# Antibody variants against a STAS domain protein

The target is a STAS domain-containing protein from Methanomicrobiales.

Target sequence: MTSENTEINLLHTLRKEAGSALKVDIWYEGEIWVFHPVGSIDTGTCGDLEVTLIEGIQQGMRWIVLDMTDVRYISSAGIRVLILGAKTLKQKNGELKLSTLNKTVEEIIQMTGLKKVIPVYPDNQSAIHSFSTKE

Starting antibody Fv, numbered sequentially along each chain: VH: QVQLVQSGAEVKKPGASVKVSCKASGYTEDFDAMHWVRQAPGQGLEWMGRIDPDDGETKYAPRLQDRVTMTRDTSTSTVYMELSSLRSEDTAVYYCARQDLLSLEYWGQGTTVTVSS VL: DVVMTQSPLSLPVTLGQPASISCKSSQSLSLGGGVSFLNWFQQRPGQSPRRLIYEVSNRSSGVPDRFSGSGSGTDFTLKISRVEAEDVGVYYCMQLSHFPPTFGQGTRLEIK

Predicted structure:
Amino acid sequence: MTSENTEINLLHTLRKEAGSALKVDIWYEGEIWVFHPVGSIDTGTCGDLEVTLIEGIQQGMRWIVLDMTDVRYISSAGIRVLILGAKTLKQKNGELKLSTLNKTVEEIIQMTGLKKVIPVYPDNQSAIHSFSTKE
Amino acid sequence: QVQLVQSGAEVKKPGASVKVSCKASGYTEDFDAMHWVRQAPGQGLEWMGRIDPDDGETKYAPRLQDRVTMTRDTSTSTVYMELSSLRSEDTAVYYCARQDLLSLEYWGQGTTVTVSS
Amino acid sequence: DVVMTQSPLSLPVTLGQPASISCKSSQSLSLGGGVSFLNWFQQRPGQSPRRLIYEVSNRSSGVPDRFSGSGSGTDFTLKISRVEAEDVGVYYCMQLSHFPPTFGQGTRLEIK
Repeated sequence: MTSENTEINLLHTLRKEAGSALKVDIWYEGEIWVFHPVGSIDTGTCGDLEVTLIEGIQQGMRWIVLDMTDVRYISSAGIRVLILGAKTLKQKNGELKLSTLNKTVEEIIQMTGLKKVIPVYPDNQSAIHSFSTKE
Repeated sequence: QVQLVQSGAEVKKPGASVKVSCKASGYTEDFDAMHWVRQAPGQGLEWMGRIDPDDGETKYAPRLQDRVTMTRDTSTSTVYMELSSLRSEDTAVYYCARQDLLSLEYWGQGTTVTVSS
Repeated sequence: DVVMTQSPLSLPVTLGQPASISCKSSQSLSLGGGVSFLNWFQQRPGQSPRRLIYEVSNRSSGVPDRFSGSGSGTDFTLKISRVEAEDVGVYYCMQLSHFPPTFGQGTRLEIK
């Protein structure tokens, strides 16, 4: 059971120092985890996101929102990480969802067709609430 | 792997329509769009549009939007491109190509459409 | 529409020599200041196009390492370090950074 104070402490505690330039802040609400990468997701940074996602899934995370508020652009390498994360979660009866895409990233995601496989929401709260029907 | 097989060559008169099919076999992701690209004799490649085969959503090149229609039949893994009000400049080889992420990795063999009186 | 301009349009090359093809776009292909979705295709005589390079510089599976791509923004280059007889054909760049996708005019590579 999480509280507002626990959520704040977890964001502070889970802020990871990336081996490259990608910082990923993590917090949760109930059983739903929110990953907040800051910066571009490209060949030089996507590995940090991949490791963070896979380690979280290995530790039992099943319902993940990727908050894209501070992601300026994404490359094919970054898209492959999203696909890997989504497939890995699906195999474990979980799900990956995206929130708060800027226009550039949304166009890229739409051009790949990824929206049909990874649900996209306008904000974190709508993405989080979308999981409520699982209980 | 993925293989795209197109329907055979067509000869049409000006003003008619043509419908070219592209059948996919092998494993593909449900969200991978099918693109259509044409090539007039001795000319370069021209993008015509795309269709998402799972829900039928389409986007067309603005130049062709009023004459091109793309459809699909999910039961046969087949997409179709129909071009109406044919003109001599529509004489071309028509290719289907399957999108892979942000590129066109798999191409059909091409279908020659000849428009002559 | 984004105009893709290739040069040269005809490229006669002696076997074993390098070749270089330029592709310039009418606007930047760097979405959000980073990624460019620029592709290169090879079309051998009588065949369908074959993808060589995607996202500026990534070789497709089975493409020999004598092919390389580079560039950013509006200026892109395909290089063949040592041309072989099987390289005869037409080469196209294509952008997928902006709707609609557009192709360059093509560069015909011939052995002289």

However plausible they look, the structures and binding effects described here are all computed, not measured.

## 1. Light-chain F37L

Light-chain Phe37, in CDR-L1, rests against target Ile108. With leucine there, predicted affinity rises, and this variant becomes the reference. Leu37 meets target Met111 instead, while heavy-chain Phe31 gains contact with target Thr112. A smaller hydrophobic side chain may fit this nonpolar patch more comfortably.

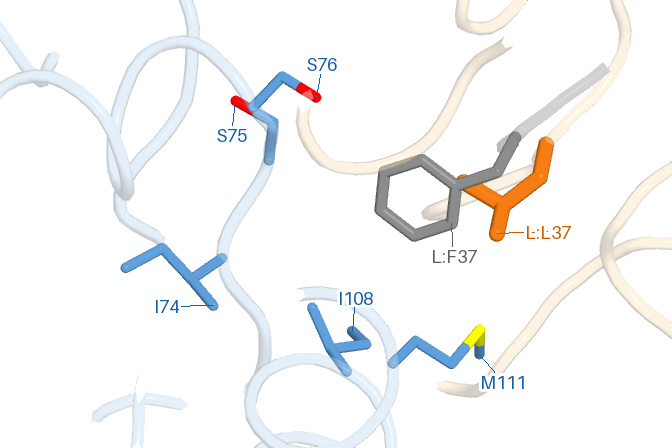
Light-chain F37L, with the old side chain gray, the new one orange, and target residues including Ile108 and Met111 blue. These views use one predicted model apiece and draw its polar contacts as dashes; only those that persist from model to model count as bonds in the text.

## 2. Light-chain L31Y

Light-chain Leu31, also in CDR-L1, only grazes target Thr104, Ile108 and Met111. Tyrosine is predicted to be tolerated, with no clear gain, so the reference keeps leucine. The ring settles against Thr104 and Ile108, but heavy-chain Phe31 loses target Thr112, and these changes may cancel out.

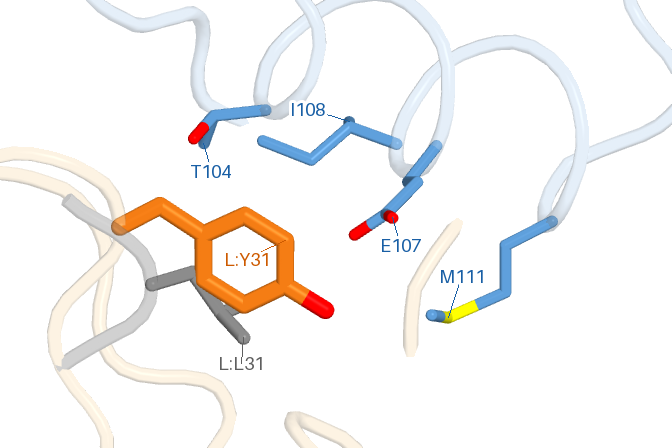
Light-chain L31Y beside target Thr104, Ile108 and Met111.

## 3. Heavy-chain A33F

Heavy-chain Ala33, in CDR-H1, has no consistent contact with the target. With phenylalanine, the modelled interface improves, and the substitution is carried forward. The ring reaches target Thr112, probably filling space that a methyl group leaves empty. Nearby, heavy-chain Phe31 gives up Thr112 and engages target Ile83 and Leu114.

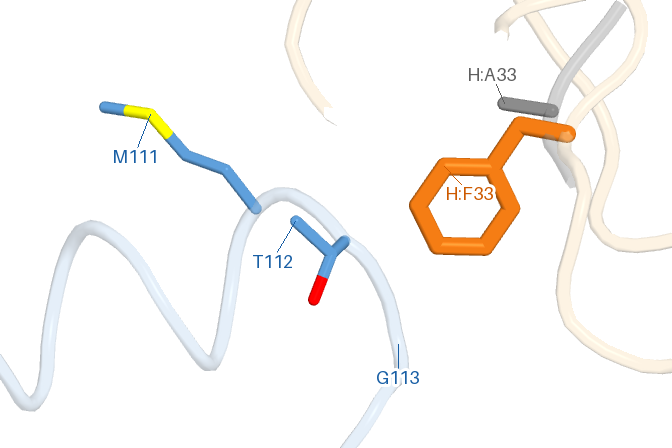
Heavy-chain A33F with target Met111, Thr112 and Gly113.

## 4. Heavy-chain F31Y and L102I

Heavy-chain Phe31, in CDR-H1, lies against target Ile83, Leu114 and Val117, while heavy-chain Leu102, in CDR-H3, contacts target Ile79, Ile108, Met111 and Thr112. The double variant is predicted to bind far more weakly and is set aside.

Tyr31 keeps the same partners, but Ile102 trades all of leucine's for target Ser76. Branching closer to the backbone may spoil its fit, although placing tyrosine's hydroxyl among nonpolar residues could also be costly.

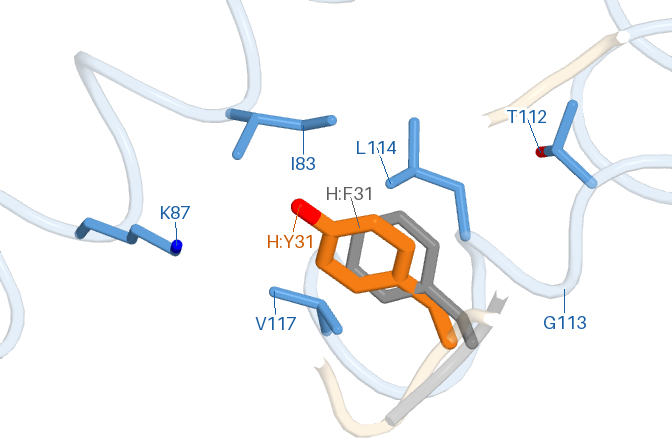
Heavy-chain F31Y among target Ile83, Leu114 and Val117.

## 5. Heavy-chain Q99Y and light-chain E55V

Heavy-chain Gln99, in CDR-H3, hydrogen-bonds to the backbone of target Met111. Light-chain Glu55, in CDR-L2, bonds to the backbone and side chain of target Ser76. Replacing both gives a variant far inferior by the score, and the reference stands.

The antibody cannot be placed reliably on the target, so its new contacts are unknown. Lost hydrogen bonds are a plausible cause, since valine's side chain forms none and tyrosine is shaped quite differently from glutamine.

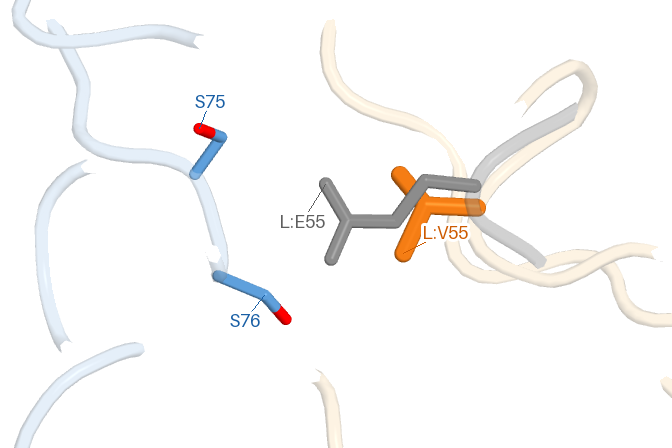
Light-chain E55V, laid onto the reference's pose, near target Ser75 and Ser76.

## 6. Light-chain V35L and L96M

Light-chain Val35, in CDR-L1, touches target Tyr73 and Ile108, and light-chain Leu96, in CDR-L3, brushes target Met111. Together the substitutions are predicted to be advantageous, and both enter the reference.

Leu35 keeps valine's partners and adds target Ser75, whereas Met96 remains peripheral. Leucine's longer reach may explain the gain, but neither substitution is tested alone.

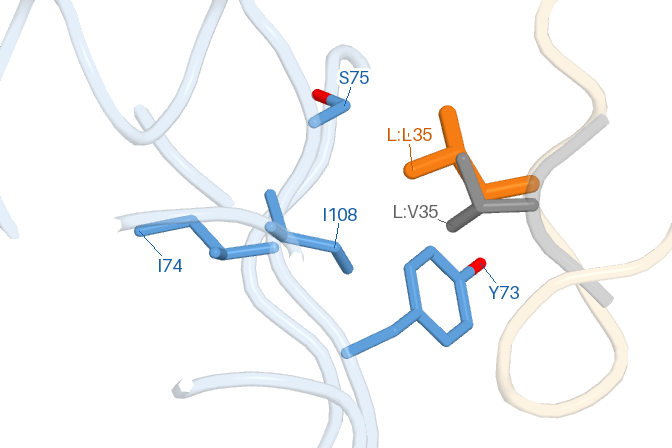
Light-chain V35L with target Tyr73, Ser75 and Ile108.

## 7. Heavy-chain D52Y and D54Q

Heavy-chain Asp52 and Asp54, in CDR-H2, both form salt bridges with target Lys116. When they are replaced, predicted affinity falls sharply, so the aspartates stay.

Tyr52 leans against the lysine, and Gln54 finds no lasting partner. Heavy-chain Asp55 and Glu57 take over the charge pairing, yet contacts with target Ser75, Ile79 and Leu114 are lost elsewhere. This suggests that the placement of the negative charges matters.

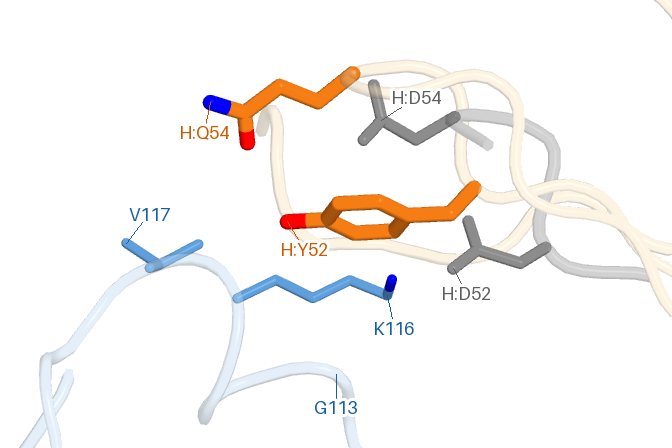
Heavy-chain D52Y and D54Q near target Gly113, Lys116 and Val117.

## 8. Heavy-chain L102F

Heavy-chain Leu102 now nestles among target Ser75, Ile79, Ile108, Met111 and Thr112. With phenylalanine, the modelled interface deteriorates severely, and leucine is retained.

The ring keeps most of these neighbours, exchanging Ser75 for target Ser76, but light-chain Glu55 loses its hydrogen bond to the Ser76 backbone. The site probably cannot take extra bulk without disturbing its polar edge.

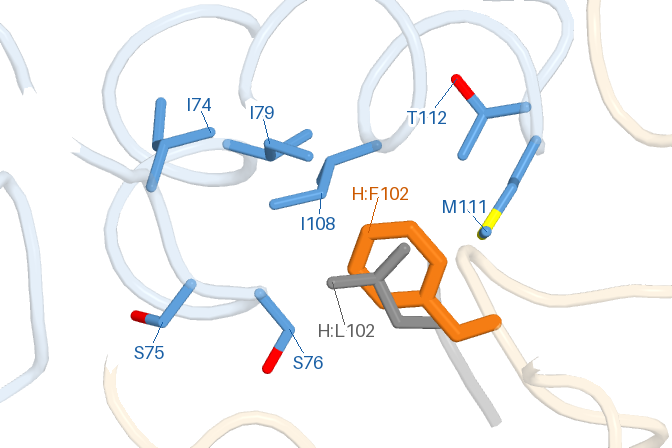
Heavy-chain L102F among target Ser76, Ile79, Ile108, Met111 and Thr112.

## 9. Heavy-chain F33L and light-chain M96L

Heavy-chain Phe33 covers target Met111 and Thr112, while light-chain Met96, here returned to leucine, only skims Met111. The pair is predicted to be highly damaging and is not kept.

Both leucines make just glancing contact with Met111. Because little changes at light-chain position 96, losing the aromatic ring is the likelier cause, though the effects are not separated.

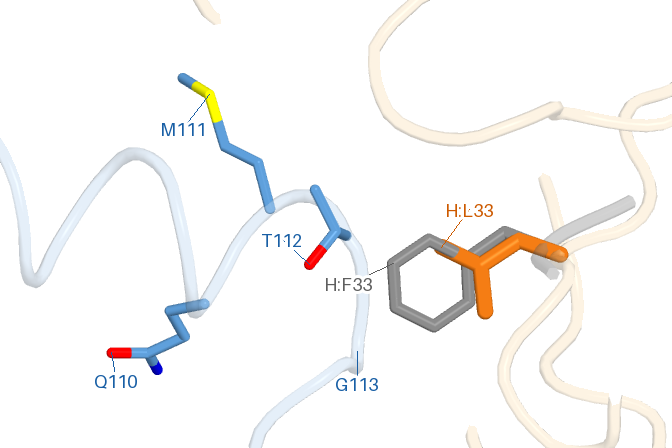
Heavy-chain F33L beside target Met111 and Thr112.

## 10. Light-chain G32S

The backbone of light-chain Gly32, in CDR-L1, hydrogen-bonds to target Arg72. The serine variant is predicted to bind more weakly, leaving the reference unchanged. Ser32 touches target Thr104 and lacks the bond to Arg72. Glycine's backbone freedom may allow the loop shape that this bond requires.

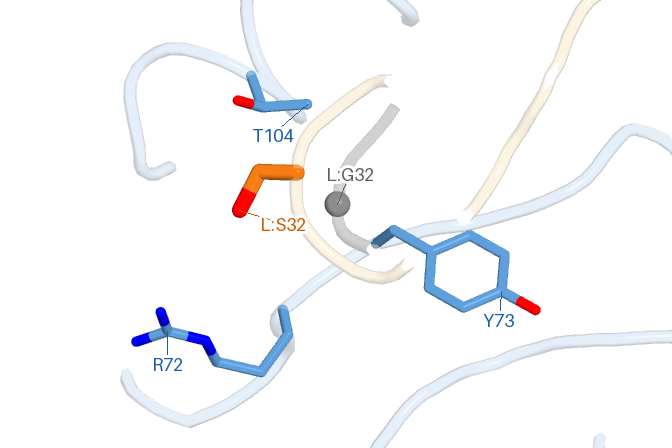
Light-chain G32S with target Arg72, Tyr73 and Thr104.

## 11. Heavy-chain D54R

This substitution reverses the charge of heavy-chain Asp54, a salt-bridge partner of target Lys116. Predicted affinity falls, and aspartate remains.

Arg54 hydrogen-bonds to the backbone of target Gly113 but brings a positive charge close to Lys116. Repulsion probably outweighs the new bond, even with heavy-chain Asp55 and Glu57 now pairing with the lysine.

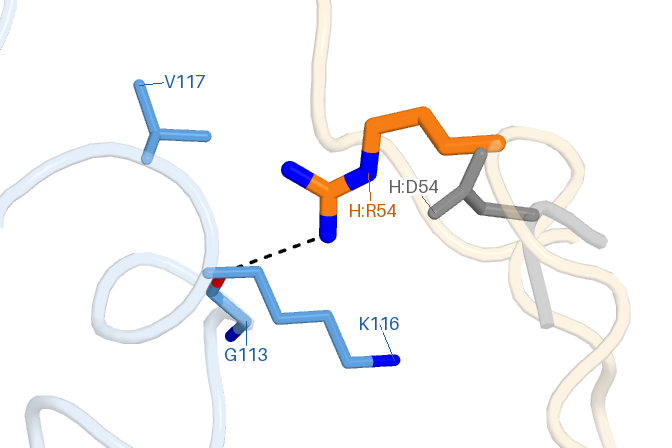
Heavy-chain D54R near target Gly113 and Lys116.

## 12. Heavy-chain F31H

Heavy-chain Phe31 sits against target Ile83, Gly113, Leu114 and Val117. The histidine variant is inferior by the score and is dropped. His31 holds Leu114 and Val117 but loses Ile83 and Gly113, suggesting that a smaller, more polar ring covers this hydrophobic patch less well.

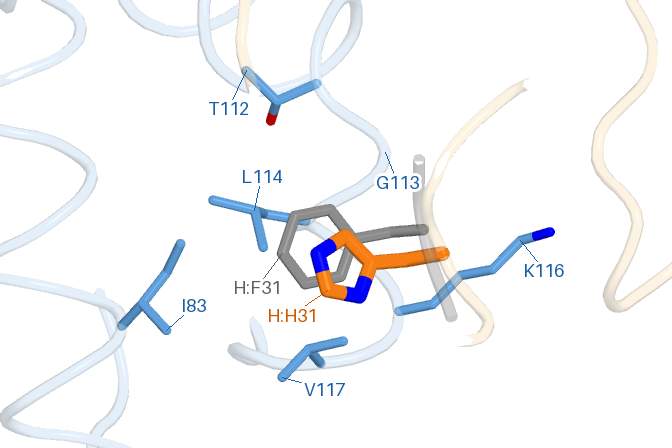
Heavy-chain F31H among target Ile83, Gly113, Leu114 and Val117.

## 13. Heavy-chain L101Y and light-chain E55S

Heavy-chain Leu101, in CDR-H3, contacts target Ser76 and Arg80, and light-chain Glu55 hydrogen-bonds to that same serine. With both replaced, the modelled interface deteriorates greatly, and neither substitution is adopted.

Tyr101 leaves Arg80, bonds to target Tyr73 and the Ile74 backbone, and reaches target Ile79, Ile108 and Thr112. Meanwhile, Ser55 makes no stable contact and heavy-chain Leu102 loses Ile79. The cost could come from tyrosine displacing its neighbours, from the missing Ser76 bonds, or from both.

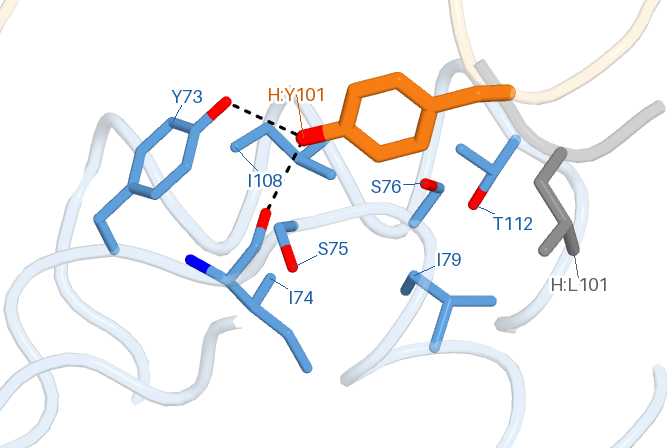
Heavy-chain L101Y with target Tyr73, Ile74, Ser76 and Ile79.

## 14. Heavy-chain F33M and light-chain S97M

Heavy-chain Phe33 rests on target Met111 and Thr112, while light-chain Ser97, in CDR-L3, lies at the fringe of Met111. With methionine at both positions, predicted affinity falls steeply, so the reference holds.

Neither methionine engages the target consistently, and heavy-chain Asp54 loses its salt bridge to target Lys116. A flexible side chain may be a poor stand-in for the rigid ring, though S97M could contribute too.

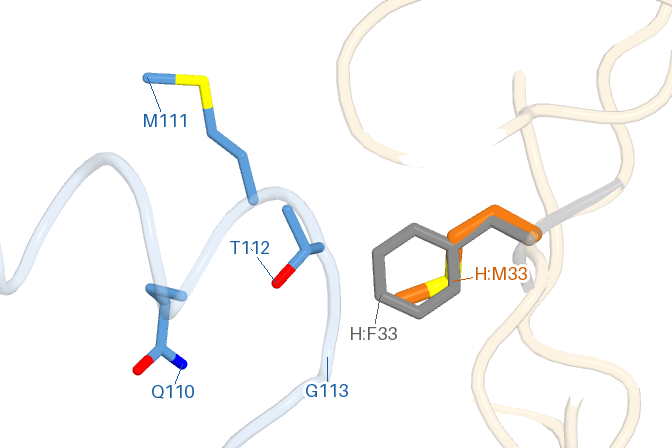
Heavy-chain F33M beside target Met111 and Thr112.

## 15. Heavy-chain F31N

Asparagine replaces heavy-chain Phe31, the partner of target Ile83, Gly113, Leu114 and Val117. This variant is predicted to bind much more weakly, and phenylalanine stays.

Asn31 merely brushes target Lys116, and heavy-chain Phe33 loses target Thr112. The penalty exceeds histidine's, consistent with this patch preferring a large nonpolar side chain.

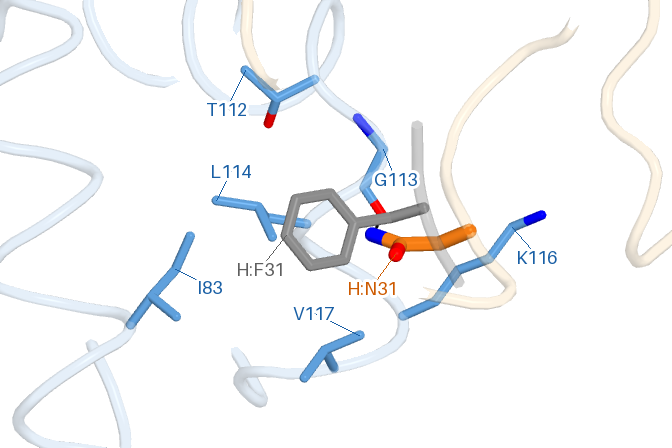
Heavy-chain F31N with target Ile83, Leu114, Lys116 and Val117.

## What the predictions favor

The best design overall is variant 6, which combines heavy-chain A33F with light-chain V35L, F37L and L96M. It is far superior to the starting antibody by the score.

Its sequence: VH: QVQLVQSGAEVKKPGASVKVSCKASGYTEDFDFMHWVRQAPGQGLEWMGRIDPDDGETKYAPRLQDRVTMTRDTSTSTVYMELSSLRSEDTAVYYCARQDLLSLEYWGQGTTVTVSS VL: DVVMTQSPLSLPVTLGQPASISCKSSQSLSLGGGLSLLNWFQQRPGQSPRRLIYEVSNRSSGVPDRFSGSGSGTDFTLKISRVEAEDVGVYYCMQMSHFPPTFGQGTRLEIK

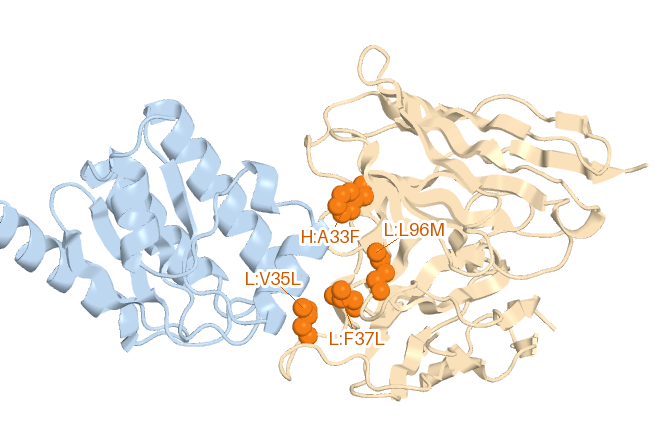
The whole final complex, with the target pale blue, the antibody pale orange, and side chains that differ from the start as orange spheres.

The predictions favor closely fitted hydrophobic side chains against the target's helices. On the heavy chain, that means Phe31 against target Ile83, Leu114 and Val117, Phe33 over target Met111 and Thr112, and Leu102 beside target Ile79 and Ile108. On the light chain, leucine is preferred to phenylalanine at position 37, and Leu35 with Met96 is favored as a pair.

Around this core, the modelled interface uses matched polar groups. Heavy-chain Asp52 and Asp54 pair with target Lys116, heavy-chain Glu29 with target Lys87, and heavy-chain Asp100 with target Arg80, although Glu29 and Asp100 are never varied. Hydrogen bonds link heavy-chain Gln99 to target Met111, light-chain Glu55 to target Ser76, and the backbone of light-chain Gly32 to target Arg72.

On the heavy chain, the predictions argue against smaller polar residues at 31, a positive charge at 54 and a bulky ring at 102. On the light chain, they disfavor serine at 32, and both paired variants that remove Glu55 fare poorly. New contacts alone are a weak guide, because a side chain can gain partners while its neighbours lose theirs.